# Substitutions in a minibinder against a bacterial NTF2 family protein

Our target was a bacterial protein of the nuclear transport factor 2 (NTF2) family, or possibly one domain of such a protein.

The target sequence: MSTEDVVNHHLALFGAGDVDATMEDYTDDSVLILPDATLTGLSTIRAAFTDFYEGLFKPGTYEFTMDRTEVSGDTGYILWHSTNLGADVKLGTDTFVIRDGKIVVQTFAALIEEK

We began with this 73-residue minibinder: MRYLWALMRLTAVLISFNPDPEAIEAAHRGRKKHPEVMLALAEYYLENVRTEEEKKEFAEEAMKIIEEFLKKQ

This is the structural model for those sequences.
Amino acid sequence: MSTEDVVNHHLALFGAGDVDATMEDYTDDSVLILPDATLTGLSTIRAAFTDFYEGLFKPGTYEFTMDRTEVSGDTGYILWHSTNLGADVKLGTDTFVIRDGKIVVQTFAALIEEK
Amino acid sequence: MRYLWALMRLTAVLISFNPDPEAIEAAHRGRKKHPEVMLALAEYYLENVRTEEEKKEFAEEAMKIIEEFLKKQ
Repeated sequence: MSTEDVVNHHLALFGAGDVDATMEDYTDDSVLILPDATLTGLSTIRAAFTDFYEGLFKPGTYEFTMDRTEVSGDTGYILWHSTNLGADVKLGTDTFVIRDGKIVVQTFAALIEEK
Repeated sequence: MRYLWALMRLTAVLISFNPDPEAIEAAHRGRKKHPEVMLALAEYYLENVRTEEEKKEFAEEAMKIIEEFLKKQ
């Protein structure tokens, strides 16, 4: 799968809120870098997506808008925003580093306005 | 007012410093069974904890608190 294909696959699974399918795009060496923490490996990354899909990004409870997508080599970049329960993500951004069809590094940052 | 985002940040710091499966499960069960405790921990974290050393100390103590509340069943 190309870099673009992996990023699009991830976004589709994120929208579906399917933790088992989401984790298929990661490995035990993968790193997810959040504003407050760096999560390494399948167990901790799975826990983060479980929290996303049970809370702020529970399927069917938010509206997501992609503002920009860029792919350069093995790197994917997105800018987005969303309207969520109890909060809005005024600006969200992720960067993905893809290797062998897997997300090996992902960053996530969001500007949250609570309602 | 900061409920969902605050809880997401709390989960991230807890599992970052307590990555074993039992601790991760306790953090998720704490959110379901004791959401008021989890929110109070999240608000304390966001207001008071800054350095990586402070995050580690907080994550360790917060897990003890969560596990204590889960035992009250």

The site on the target combined strand residues, including L34, A37, T38, L39, F108, I112 and E114, with a helical stretch running from S43 to E54. Loops supplied P35, D36, G55, L56 and L85. It was a mixed surface, with hydrophobic side chains interspersed among acidic ones.

The binder faced it mainly with its first helix, helped by residues from the other three. Each candidate carried one substitution in the binder and was compared with the parent, meaning the best design up to that point. All the structures and binding outcomes here were computed, and none was checked by experiment.

## A12S

We started with A12S, which, if tested, would be expected to come out far behind the parent. The binder's A12, in helix 1, had only grazed the target's L34, A37 and L39. With serine there, no reliable bound arrangement emerged. Those neighbors were all nonpolar, so one plausible reading is that a hydroxyl was costly to bury among them, however light the original contact looked. The starting design remained the parent.

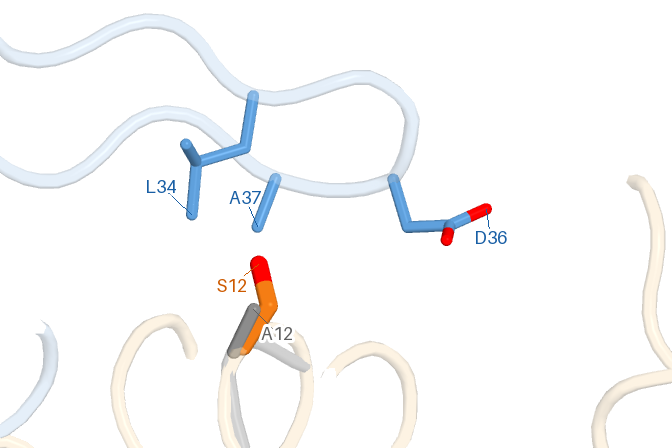
A12S is overlaid on the parent's pose near target L34, D36 and A37, with the old side chain in gray, the new one in orange and target residues in blue. Dashes in these pictures mark polar contacts in a single prediction; some don't hold up in repeat predictions, and the text doesn't count them.

## A27L

For this binder, A27L was predicted to hinder binding severely. A27 sat in helix 2 and had no consistent contact with the target, yet the leucine variant could not be docked with confidence. The larger side chain may have crowded the binder's own fold, although the interface contacts offered no explanation.

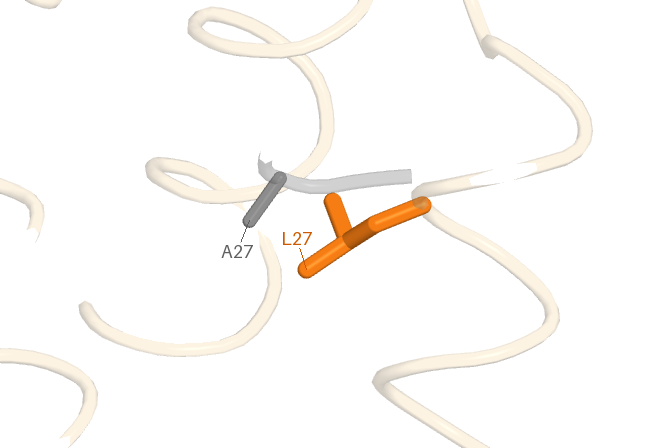
A27L is overlaid on the parent's pose, with no target residue near enough to draw.

## R9N

Due to R9N, the modeled interaction was badly undermined. In the parent, R9 reached out from helix 1, lay against the target's D36 and formed a salt bridge with it. Asparagine is shorter and uncharged, and it also tends to be less comfortable in a helix. The variant had no dependable bound pose, so we could not tell which of these differences mattered.

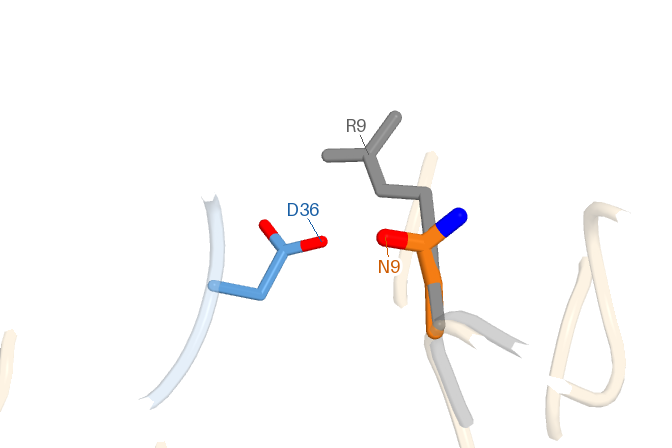
R9N is superimposed on the parent's pose beside target D36.

## A6Y

The A6Y mutation left predicted affinity about where it had been. A6, in helix 1, had made no lasting contact with the target. Tyrosine was long enough to reach the target's E114, resting against it and forming a hydrogen bond. Why did that buy nothing? Perhaps a bond at the rim of the site merely replaced bonds to water. We kept the alanine.

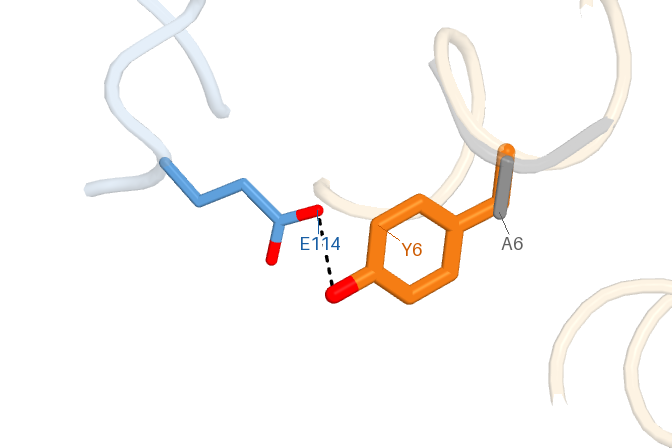
A6Y is shown with target E114.

## L4S

The L4S variant's computed grip on the target was much looser than the parent's. L4, near the start of helix 1, had nestled against the target's loop residues G55 and L56, and serine held on to neither. Farther away, the binder's I24 lost contact with target S43, and its Y45 lost a hydrogen bond to target D36. This suggested that leucine's nonpolar bulk helped seat the whole binder.

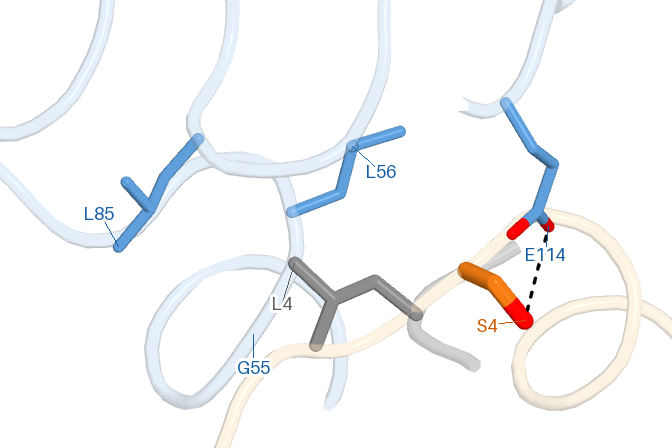
L4S is shown with target G55, L56, L85 and E114.

## Y3F

Put to the test, Y3F should fall well behind the parent, according to the prediction. Position 3 lay in the loop leading into helix 1, where neither tyrosine nor phenylalanine touched the target consistently. Removing the hydroxyl was nevertheless accompanied by loss of the hydrogen bond from binder Y45 to target D36. The effect appeared indirect, and the contacts did not reveal how it arose.

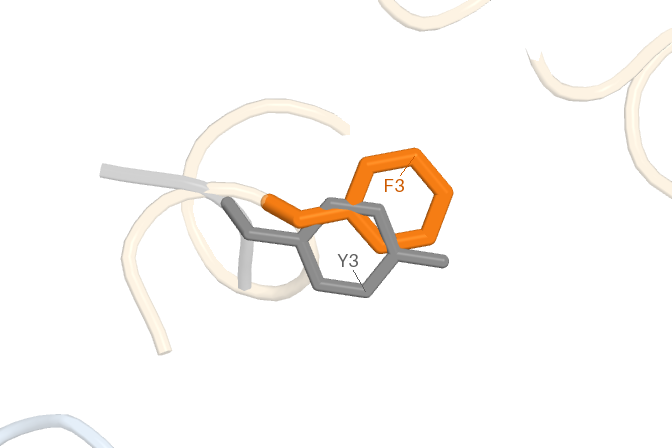
Y3F is shown with no target residue close enough to appear.

## R9I

For this binder, R9I was predicted to be roughly binding-neutral. Isoleucine still leaned on the target's D36, but it could not form arginine's salt bridge, and the binder's W5 also slipped away from target F108. So the charge at position 9 was apparently dispensable, at least with this replacement, and lost charge alone was unlikely to explain the asparagine result. With no gain on offer, arginine stayed.

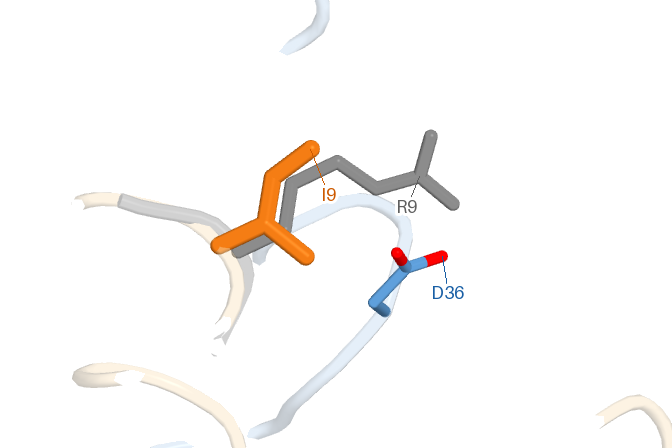
R9I is shown next to target D36.

## Y3H

Due to Y3H, the predicted interaction was reinforced. Like the tyrosine it replaced, histidine made no steady contact with the target, so the interface gave no direct reason for the gain. Set beside Y3F, the result hinted that this loop position preferred a ring with polar atoms, perhaps through an effect on the start of helix 1. Y3H was carried forward, and this candidate became the parent.

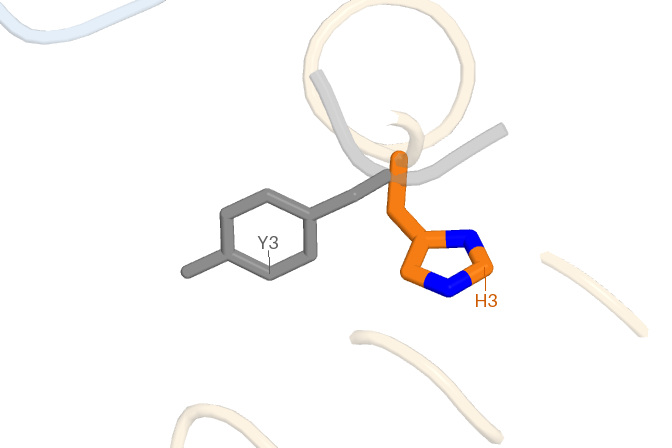
Y3H is shown without target residues, as none lies near enough to draw.

## R9N on the Y3H parent

In this background, the R9N mutation sharply compromised predicted affinity. R9 had kept both its packing and its salt bridge with target D36, and asparagine once again left no credible bound arrangement. Histidine at position 3 had not made this substitution any easier to bear.

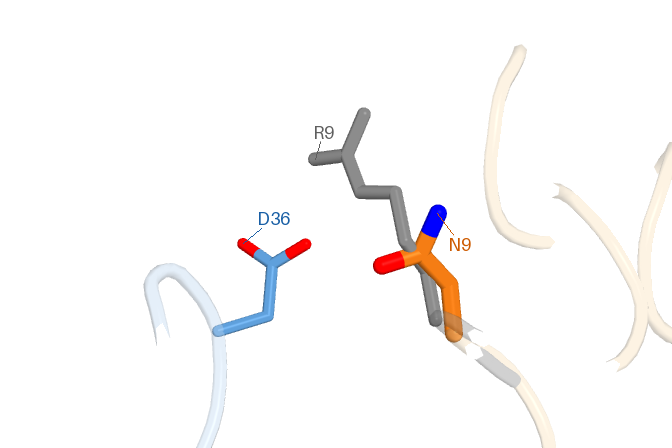
R9N is shown with target D36.

## Y45W

The Y45W variant's modeled hold on the target was looser than before. Y45, in helix 3, had both touched the target's D36 and hydrogen-bonded to it. Tryptophan kept the touch but lost the bond. Elsewhere, binder H28 gained a hydrogen bond to target D51, while binder L4 parted from target L56 and binder I15 from target A47. Tyrosine's hydroxyl seemed better placed for the aspartate, and the larger ring may have nudged the binder off its other contacts. We retained Y45.

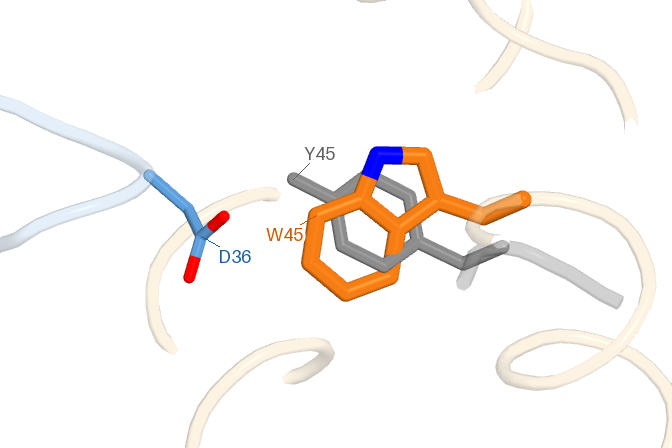
Y45W is shown against target D36.

## M8L

If M8L were tested, we would expect it to trail the parent. M8, in helix 1, had lain against the target's F52, L56 and F57. Leucine kept F52 and L56, gave up F57 and pressed on target D51 instead. A branched hydrophobic group beside a carboxylate, with no hydrogen bond to offer, may have been a poorer fit than flexible methionine. The parent was unchanged.

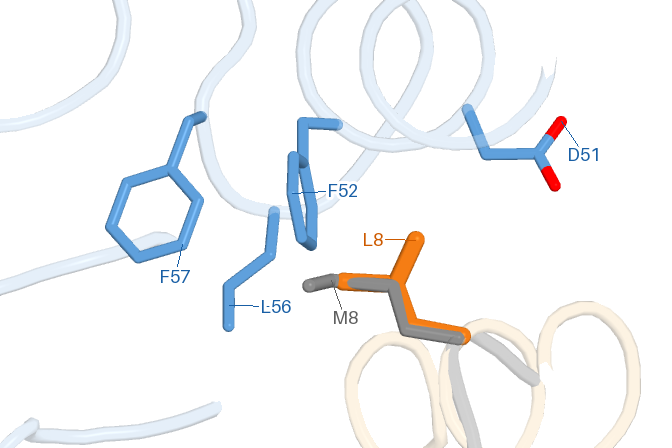
M8L is shown among target D51, F52, L56 and F57.

## R9L

For this binder, R9L was computed to hinder binding greatly. Leucine stayed against target D36 without arginine's salt bridge. New salt bridges appeared from binder R31 to target E54 and from binder K55 to target D36, but they did not rescue the candidate.

Recall that isoleucine had made the same local contact and been tolerated, albeit in the earlier parent. Side-chain shape or the different background could have been responsible, and the contacts did not settle it. Arginine stayed.

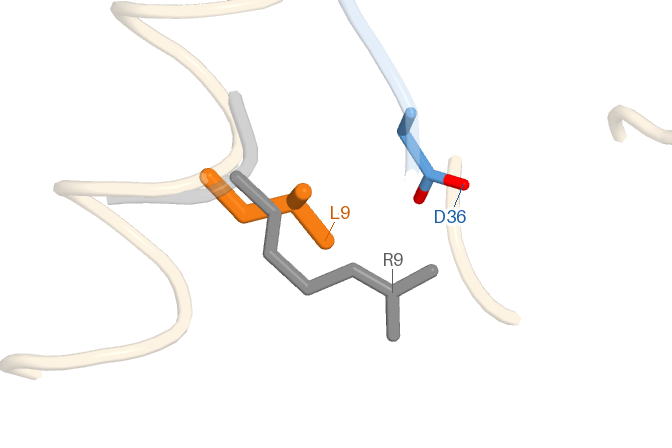
R9L is shown beside target D36.

## T11D

Due to T11D, the predicted interaction was seriously weakened. T11, in helix 1, had rested against the target's D51 and hydrogen-bonded to it. With aspartate there, no trustworthy complex formed in the model. The likely reason was that a hydrogen-bond donor had been replaced by a negative charge facing another negative charge.

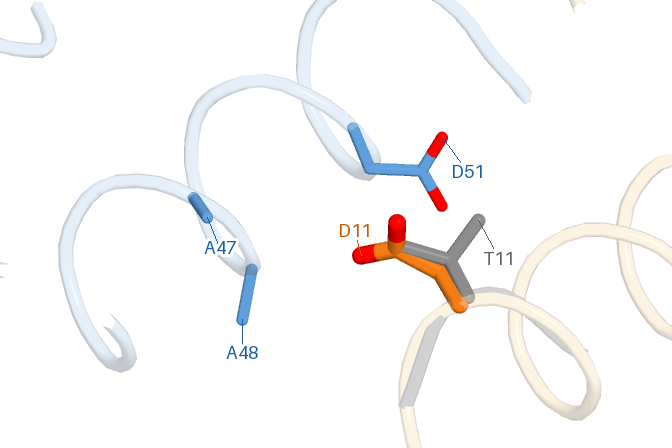
T11D is overlaid on the parent's pose near target A47, A48 and D51.

## M8S

The M8S mutation boosted predicted affinity for the target. Serine gave up methionine's contacts with target L56 and F57, stayed against F52 and added a hydrogen bond to D51. Meanwhile, binder W5 gained contact with target F52, and binder H28 formed a hydrogen bond to target E54.

Leucine and serine had both come up against D51, but only serine could donate a hydrogen bond to it. Its small size may also have let W5 settle closer to the hydrophobic patch. M8S was carried forward, making Y3H+M8S the parent.

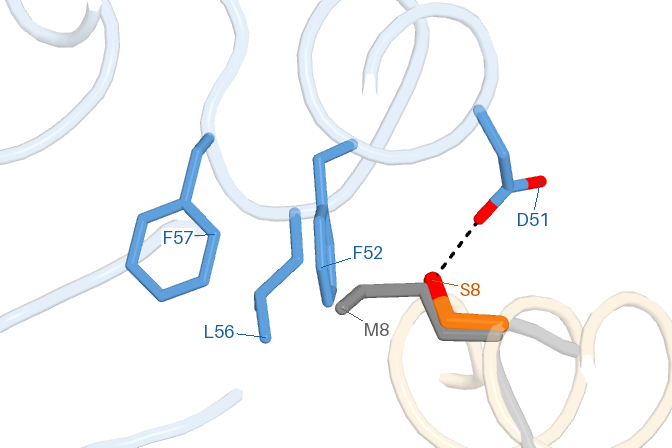
M8S is shown with target D51, F52, L56 and F57.

## L4A

The L4A variant's predicted grip was far looser than the parent's. L4 had still been lying against target G55 and L56, and trimming it to alanine left no convincing bound pose. Alanine is nonpolar and favors helices, so together with L4S this pointed to missing bulk as the shared problem. Leucine was kept.

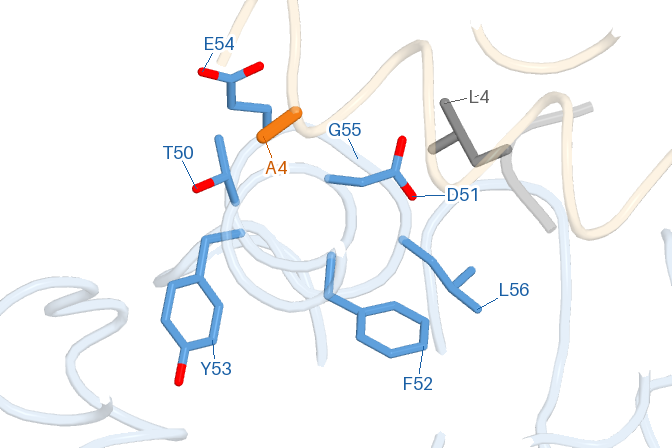
L4A is superimposed on the parent's pose alongside target residues T50 through L56.

## A6D

If tested, A6D would be expected to land far behind the parent. Neither alanine nor aspartate made steady contact with the target, but the binder shifted its position. Binder S8 lost its packing against target F52, and binder H28 lost its hydrogen bond to target E54. Since tyrosine had been tolerated here and had reached target E114, size was probably not the trouble. Repulsion from the acidic surface, or a less stable helix 1, seemed more likely. The substitution was dropped.

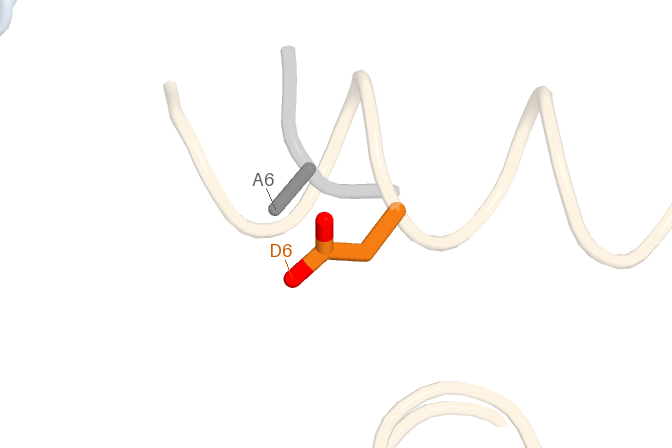
A6D is shown with no target residue within drawing range.

## What this target wants from a binder

The best design overall was Y3H+M8S. It had a confidently modeled interface and was predicted to bind far better than the starting design.

Its sequence: MRHLWALSRLTAVLISFNPDPEAIEAAHRGRKKHPEVMLALAEYYLENVRTEEEKKEFAEEAMKIIEEFLKKQ

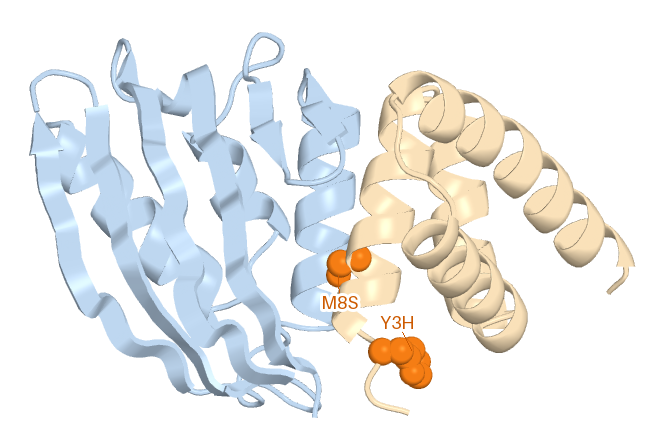
The whole final complex is shown with the target in pale blue, the binder in pale orange and the side chains at Y3H and M8S as orange spheres.

The predictions favored a first helix that matched the target's hydrophobic and acidic patches in turn. Binder position 4 wanted a sizable nonpolar side chain, here leucine, against target G55 and L56. Target D51 was best served by small hydroxyl-bearing residues, S8 and T11. Target D36 was partnered by the binder's R9 and Y45, with K55 bonding to its backbone. Arginine was the safest choice at position 9, although isoleucine matched it in the starting background. Away from direct contact, histidine was preferred at position 3, and alanine held up at position 27.

Other binder residues carried part of the modeled interface but were never varied. W5 lay against target P35, F52, L56, F108 and I112, while I15 and I24 met the target's helix around T44, and S16 bonded to the backbone of target T38. Binder R31 paired with target D51, and binder H28 and K32 with target E54.

The predictions argued against aspartate at positions 6 and 11, shrinking L4, and putting a hydroxyl at position 12 among the target's nonpolar strand residues. They also disfavored leucine at 8, 9 or 27, asparagine at 9, phenylalanine at 3 and tryptophan at 45. Simply adding a polar contact was not enough. What they favored was keeping the hydrophobic anchors seated while offering the target's carboxylates well-placed donors.